# Side-chain changes in a minibinder against Coemansia cofilin

A binder at this site on Coemansia cofilin, an actin-binding protein, has to cover a helix where nonpolar side chains lie among serines, lysines and acidic residues. Burying the nonpolar groups is favorable, but it also strips water from their polar neighbors, a cost that has to be repaid.

Target sequence: MSSGIAVSDECIDRFNELRDEHKYKFVIYKIADDLKSIVVESTSDDTAKDASGNSKEEPEDDYEKFIGRFPENDGRYAVYDFDYTRDGGKRNKVLFFTWAPDNAPVKSKMLYASSKKDIEQRLTGTALVIQATDKDDLFYDSVLDTLNSRFR

Starting binder, with 69 residues and two helices: DEEEEEIEEIEQDLRQLEKHGKELLQYARRAKESGNKEDLAEFLFLLRFFLKFFRNVMEEAEEAEERAQ

Predicted complex (target, then binder):
């Protein structure tokens, strides 16, 4: 048994819905305050205002809204259902993020670092792991460049 | 490619190990100077997570070495 921080079943369920059904654009996870489990904090459904015909968002705008949900003073994990175009063809990759900002408490940063492998191993089929300590590590174009470099 | 991604991930983890180790030493110093059990417990709590992270990085490096052979 690892550090005693367990990945809750909800984390896996929301990930499977994102990966298999494309139900969410993102799922954001956190270590619960009692330090015993990793739980779902939010999904892209939590950001939906209504279903009544909002215009399509640009992919970059959707991504920036996702990145904007990461707190400045605490860690998170997340998955993102990344759609992009390469050579005229549509592509999709599921991305895994670790967020450990420099301003987070030392305890938070250590817990997120030590639990990363536990949640990553449960969220099978992610194409890329992005480790970030500030939002400069998360620029849309940088992620796209990485995807294009990694996947021909 | 997959090898390049592995090296970059390991490098990032090594930088985190260095930073966390320095921070953990500050907790050790505080526990030594105060002599109280609350500071000792905090140091030991964080030490367990640090060692788990170290083991994870070591395992990742071993897996990368095996794939390179």
């Amino acid at each position: 048994m690892s550090s005693g921080i367990a990945v809750s079943d909800e984390c896996i369920d929301r990930f499977n819905e994102l990966r298999d059904e494309h139900k969410y654009k993102f799922v954001i996870y956190k270590i619960a305050d009692d330090l015993k489990s990793i739980v779902v904090e939010s999904t892209s459904d939590d950001t939906a205002k209504d279903a009544s015909g909002n215009s399509k968002e640009e992919p970059e705008d959707d991504y920036e809204k996702f990145i904007g949900r990461f707190p400045e003073n605490d860690g998170r994990y997340a998955v993102y259902d990344f759609d992009y175009t390469r050579d005229g063809g549509k592509r999709n990759k599921v991305l895994f993020f670790t967020w450990a900002p420099d301003n987070a408490p030392v305890k938070s940063k250590m817990l997120y670092a030590s639990s990363k492998k536990d949640i990553e191993q449960r969220l099978t089929g992610t194409a890329l792991v992005i480790q970030a300590t500030d939002k400069d590590d998360l620029f849309y174009d940088s992620v796209l460049d990485t995807l294009n470099s990694r996947f021909r | 490619d997959e090898e390049e991604e592995e090296i970059e991930e390991i490098e990032q983890d090594l930088r985190q190990l260095e930073k966390h180790g320095k921070e953990l030493l500050q907790y050790a110093r505080r526990a030594k100077e105060s002599g109280n059990k609350e500071d000792l417990a905090e140091f030991l709590f964080l030490l367990r997570f640090f060692l788990k992270f170290f083991r994870n990085v070591m395992e990742e490096a071993e897996e990368a070495e095996e794939r390179a052979q």

All structures here, and every gain, loss or lack of change in stability, were estimated by computation rather than measured. Each variant was made from the best design so far, called the reference, and compared with it.

1. H20F replaced a histidine in the binder's first helix that lay against target K109 and M110. The change was predicted to stabilize the complex greatly and was kept. The phenylalanine retained those neighbors and also reached target V106 and A113, probably because a larger, nonpolar ring suited this hydrophobic patch better than imidazole did.

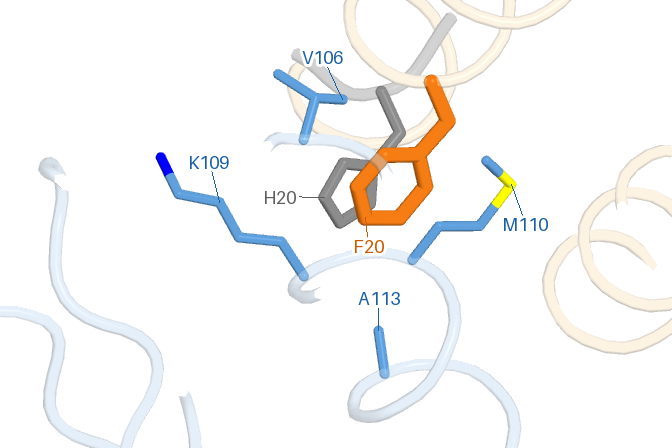
H20F with target V106, K109, M110 and A113, showing the old side chain in gray, the new one in orange and target residues in blue. In every panel, a dashed line is a polar contact in that particular model; only those that persist from model to model count as bonds in the text.

2. E9R+N56D altered a first-helix glutamate with no persistent partner and a second-helix asparagine resting on target K117. Predicted to stabilize the complex, this variant became the reference. R9 formed a salt bridge with target E120 and a hydrogen bond to target Q131, while D56 stayed on K117, close to the like charge of target D118. Binder Q12 and D13 also gained hydrogen bonds to Q131, and D13 paired with target K116, although binder E60 lost its bridge to K117. The polar network around R9 was a plausible source of the gain, but neither change was tested alone.

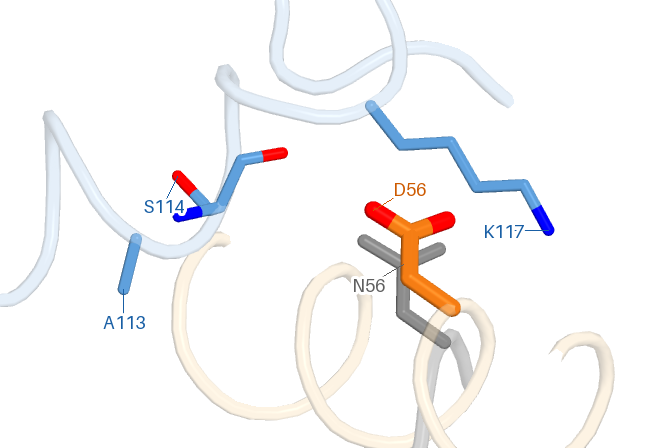
N56D with target A113, S114 and K117.

3. K52A shortened a second-helix lysine that lay along target S2, S3 and S114, hydrogen-bonded to the S114 backbone and paired with target D118. This was predicted to destabilize the complex, so the lysine stayed. Alanine only grazed the serines, and binder F45 lost contact with target L111. The site seemed to need the lysine's reach and charged tip, neither of which a methyl group can supply.

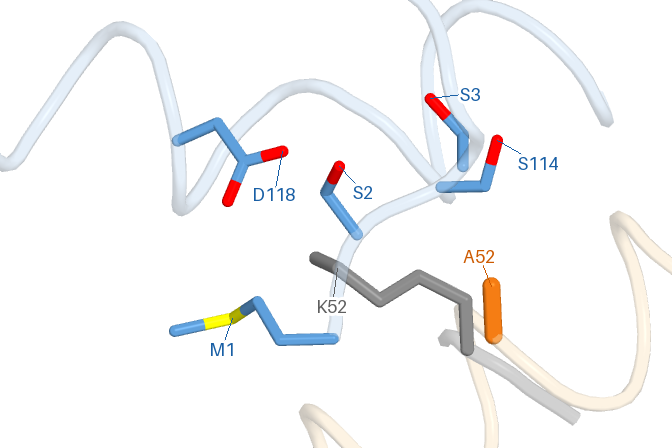
K52A with target M1, S2, S3, S114 and D118.

4. F49H exchanged a second-helix ring seated among target S3, I5, L111 and S114. The histidine was predicted to stabilize the complex and was carried forward. It preserved that packing and added a hydrogen bond to S114, while binder R9 gained contact with target V129. A pocket lined partly with serines probably favored a ring that could both fill space and satisfy a polar group.

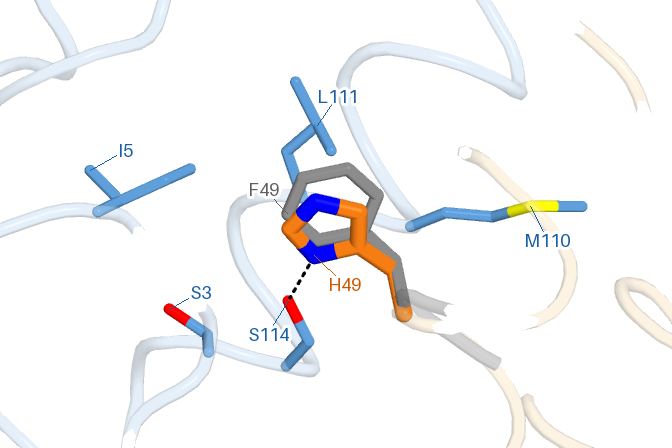
F49H with target S3, I5, M110, L111 and S114.

5. D13F+E42R replaced two acids: D13 in the first helix paired with target K116 and hydrogen-bonded to target Q131, and E42 in the second paired with target K107. The combination was predicted to destabilize the complex severely and was dropped. The binder could not be placed reliably, leaving its new contacts unknown. Phenylalanine cannot make the aspartate's polar bonds, and arginine might repel K107, so either change or both could have been responsible.

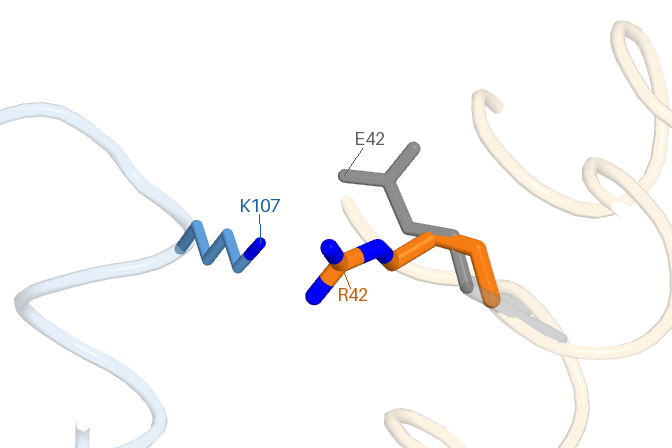
E42R with target K107, the variant overlaid on the reference pose.

6. A41E put an acid at a second-helix position with no lasting target contact. Predicted stability was essentially unchanged, and the reference stood. The glutamate found no partner either, presumably leaving its charge in water.

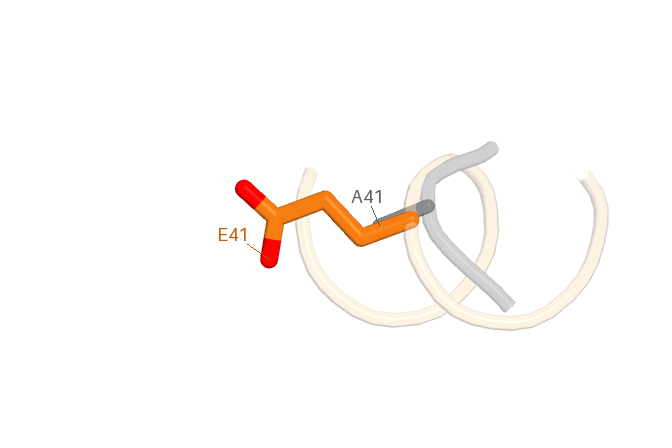
A41E, with no target residue near enough to draw.

7. E59G removed a second-helix side chain that formed a salt bridge with target K117. The computed effect was neutral, and E59 was retained. Glycine made no steady contact, suggesting that the bridge was worth little, as is common for ion pairs exposed to water.

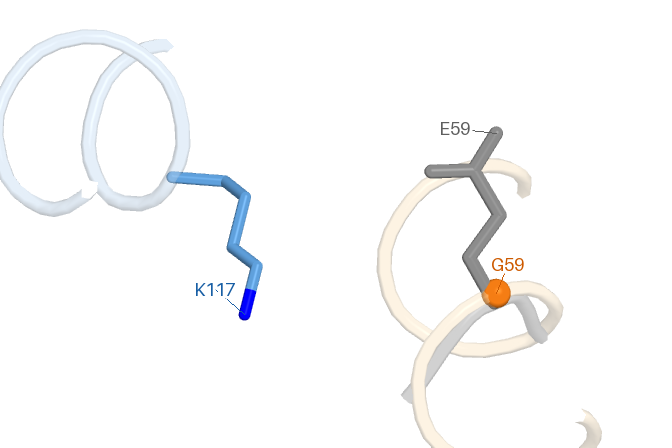
E59G with target K117.

8. E5D+F20M changed two first-helix residues, the glutamate paired with target R150 and the ring covering target V106, K109, M110 and A113. The complex was predicted to be about as stable as before, and neither change was kept. D5 held the salt bridge, whereas M20 touched only M110 and A113. Binder Q16, K19 and E23 gained polar contacts with target K116, D102 and K109, respectively, while others disappeared, including the bridge from binder E42 to target K107. Methionine may have covered enough of the patch, or the new polar contacts may have compensated.

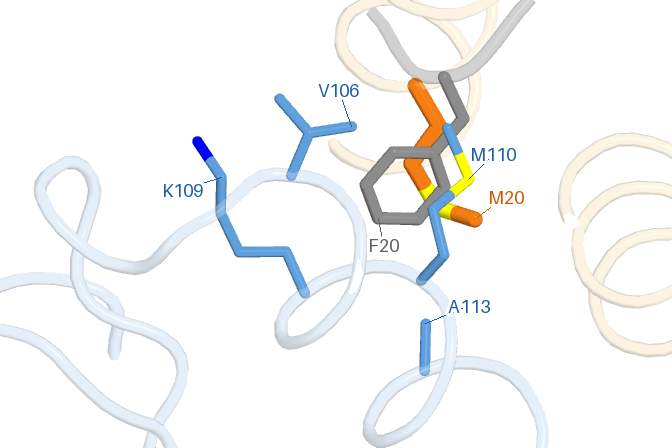
F20M with target V106, K109, M110 and A113.

9. F54E+R67K involved two second-helix residues that did not engage the target. Predicted stability hardly moved, so the reference remained. Neither replacement made a lasting contact, which probably explained why even trading a ring for an acid was tolerated.

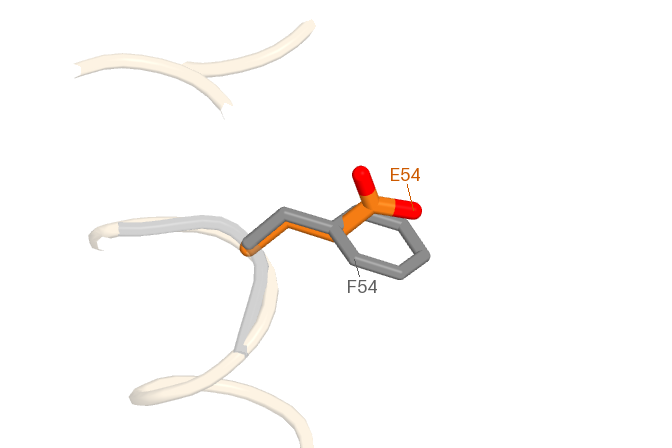
F54E, with no target residue within drawing range.

10. E23D+F45Y altered a first-helix glutamate against target V106 and a second-helix phenylalanine against target L35 and L111. Together the changes were predicted to stabilize the complex, and both entered the reference. D23 still touched V106, while Y45 kept L111 and met target K107 in place of L35. Binder F50 gained contact with target M110, and binder R9 lost contact with target V129. A better fit along the target helix was a possible reason, though the contributions of the two changes could not be separated.

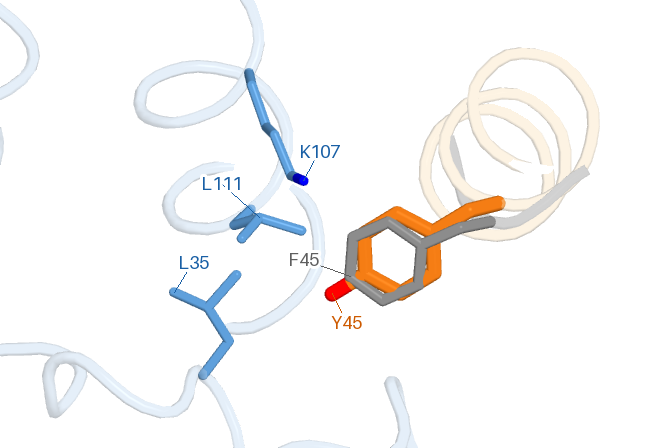
F45Y with target L35, K107 and L111.

11. R55S shortened a second-helix arginine that leaned on target M1. It made no appreciable difference to predicted stability and was not adopted. Serine merely brushed M1, so packing against this probably mobile chain end appeared to contribute little.

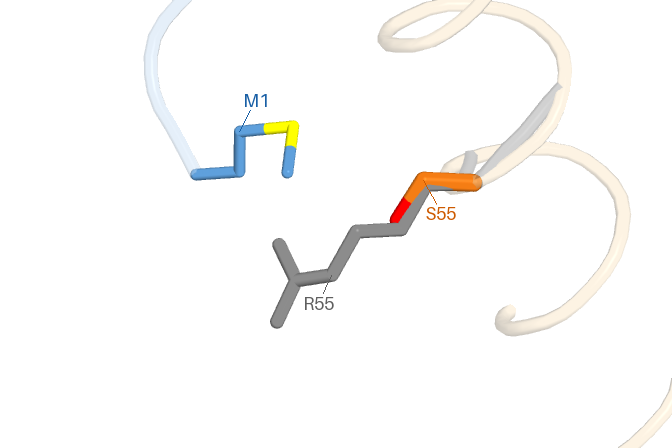
R55S with target M1.

12. L24P replaced a first-helix leucine in contact with target M110. Proline was predicted to destabilize the complex, and leucine was kept. P24 still touched M110; binder Q16 and K19 gained polar contacts with target K116 and D102, while binder E2 lost its hold on target R150. These shifts did not clearly explain the result. Helix strain was a likelier cause, since proline lacks the amide hydrogen needed for helical hydrogen bonding.

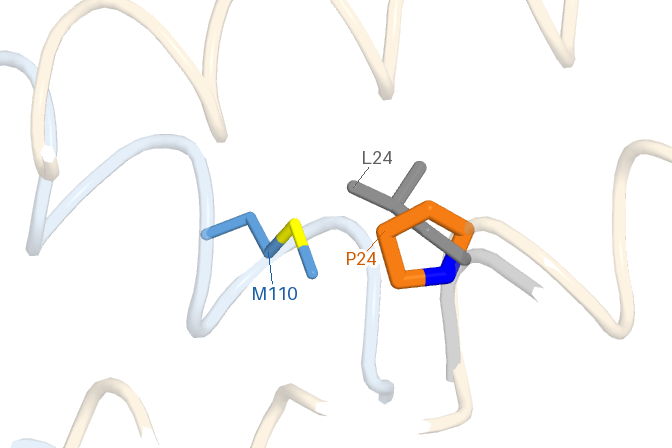
L24P with target M110.

13. R29K swapped one basic residue for another at a first-helix position without a target partner. The prediction was neutral, leaving the reference in place. Lysine preserved the charge and likewise stayed out of the interface.

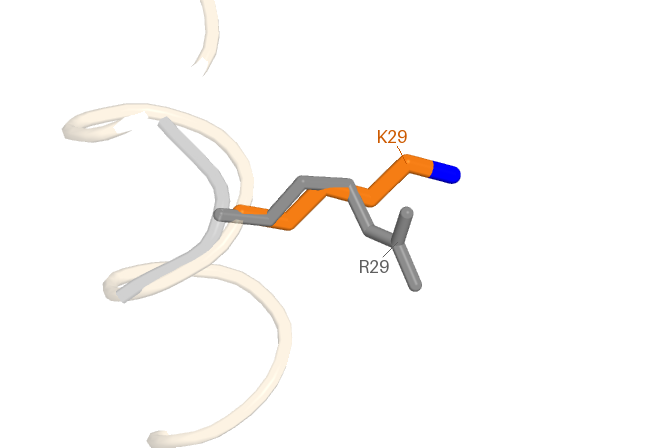
R29K, with no target residue close enough to show.

14. R30K+A64V changed one residue in each helix, neither in steady contact with cofilin. The pair was predicted neither to stabilize nor to destabilize the complex and was set aside. K30 and V64 also went without partners, consistent with positions outside the binding surface.

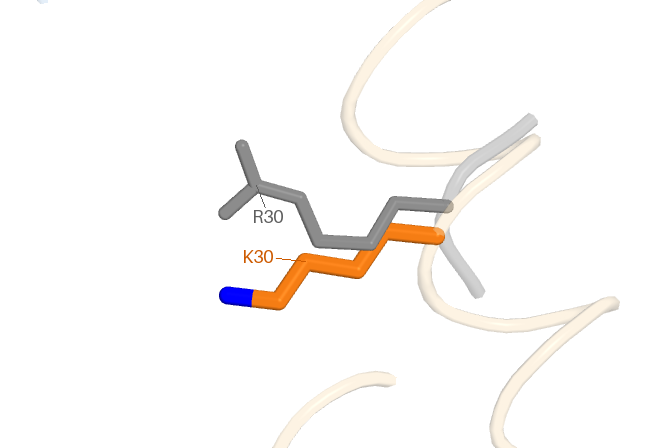
R30K, with no target residue near enough to appear.

15. R55K+A68M replaced the arginine on target M1 and an alanine near the binder's C-terminus that had no regular contact. Modelled stability stayed level, and the reference was retained. K55 still lay on M1, M68 found no partner, and binder F50 lost contact with target M110, suggesting that this last contact was not decisive by itself.

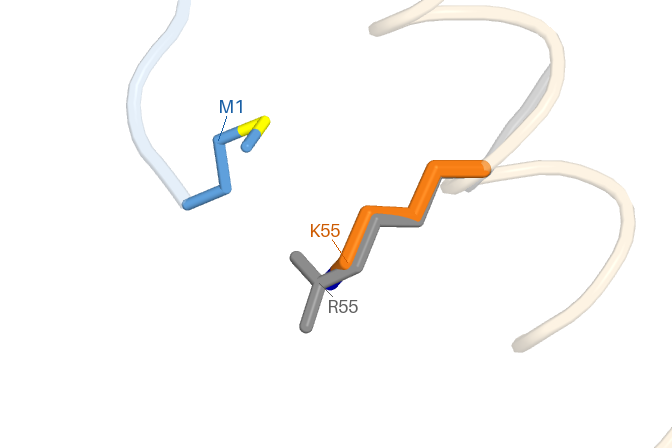
R55K with target M1.

16. D56Q neutralized and lengthened the binder aspartate that sat against target K117 and near target D118. The change was predicted to destabilize the complex and was discarded. Glutamine touched target S114 and K117 and hydrogen-bonded to the backbone of target A113. However, binder K52 lost contact with target M1 and S2, binder F50 left target M110, and binder R9 came near the like charge of K117. The acid may have helped offset that positive charge, and the new hydrogen bond apparently did not repay the disturbance.

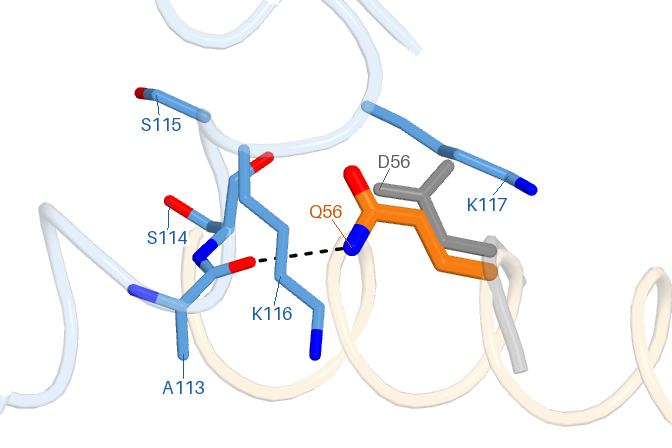
D56Q with target A113, S114, S115, K116 and K117.

17. E5M replaced the first-helix glutamate that formed a salt bridge with target R150. Stability was predicted to remain much the same, so E5 stayed. Methionine rested on target T146 instead, and binder E2 lost its packing against R150. The new nonpolar contact may have balanced the loss of a modest peripheral ion pair.

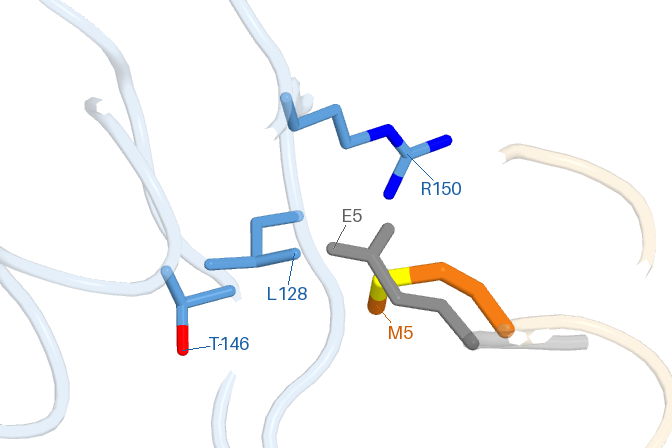
E5M with target L128, T146 and R150.

18. E2D shortened an acid near the binder's N-terminus that lay against target R150 and paired with its charge. No real shift in stability was predicted, and the change was not kept. D2 scarcely reached R150, and binder R9 and F50 lost packing against target Q131 and M110, respectively. The pairing at this edge therefore seemed dispensable.

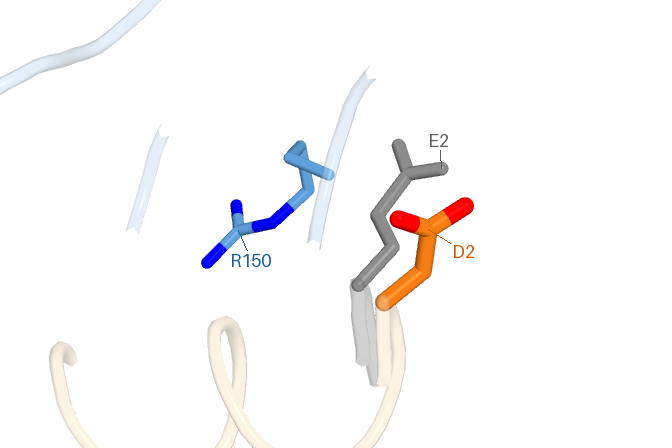
E2D with target R150.

19. L46E+K52E introduced two acids into the second helix. L46 had rested on target K107 and M110, while K52 had touched target M1, S2, S3 and S114, bonded to the S114 backbone and paired with target D118. This variant was predicted to destabilize the complex greatly and was rejected. No dependable binding arrangement emerged from which to read contacts. Burying a charge beside M110 and facing D118 with another acid were both plausible penalties, but their shares remained unknown.

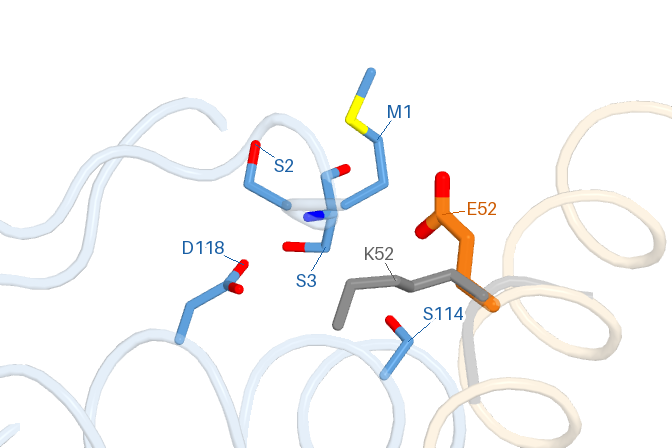
K52E with target M1, S2, S3, S114 and D118.

The best design was variant 10, which carried E9R+H20F+E23D+F45Y+F49H+N56D. It was predicted to form a far more stable complex than the starting binder, with a confidently modelled interface.

Final sequence: DEEEEEIERIEQDLRQLEKFGKDLLQYARRAKESGNKEDLAEFLYLLRHFLKFFRDVMEEAEEAEERAQ

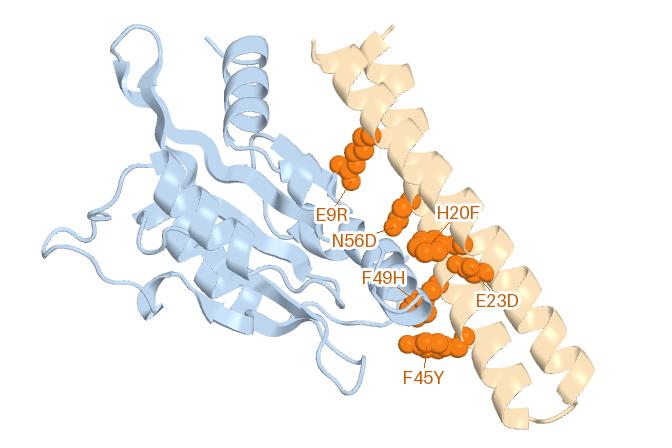
The final complex, with the target in pale blue, the binder in pale orange and side chains that differ from the start as orange spheres.

The predictions favored nonpolar cover for the target helix around M110 and A113. Phenylalanine at binder position 20 gave the largest gain, and methionine was tolerated there in a paired change. Binder L24, L46 and F53 extended this packing, while Y45 and D23 were favored as a pair. At binder position 49, the preferred ring was histidine, able to hydrogen-bond to target S114.

Around that core, the predictions favored complementary charges: a long, basic side chain at binder 52 for target D118, aspartate over glutamine at binder 56 beside target K117 and, on evidence from paired changes only, binder R9 and D13 facing target E120, K116 and Q131. Individual outer contacts from binder positions 2, 5, 55 and 59 mattered little. The models argued against truncating binder K52, placing proline at binder 24, and the combinations D13F+E42R and L46E+K52E, both of which reversed a charge that had matched the target.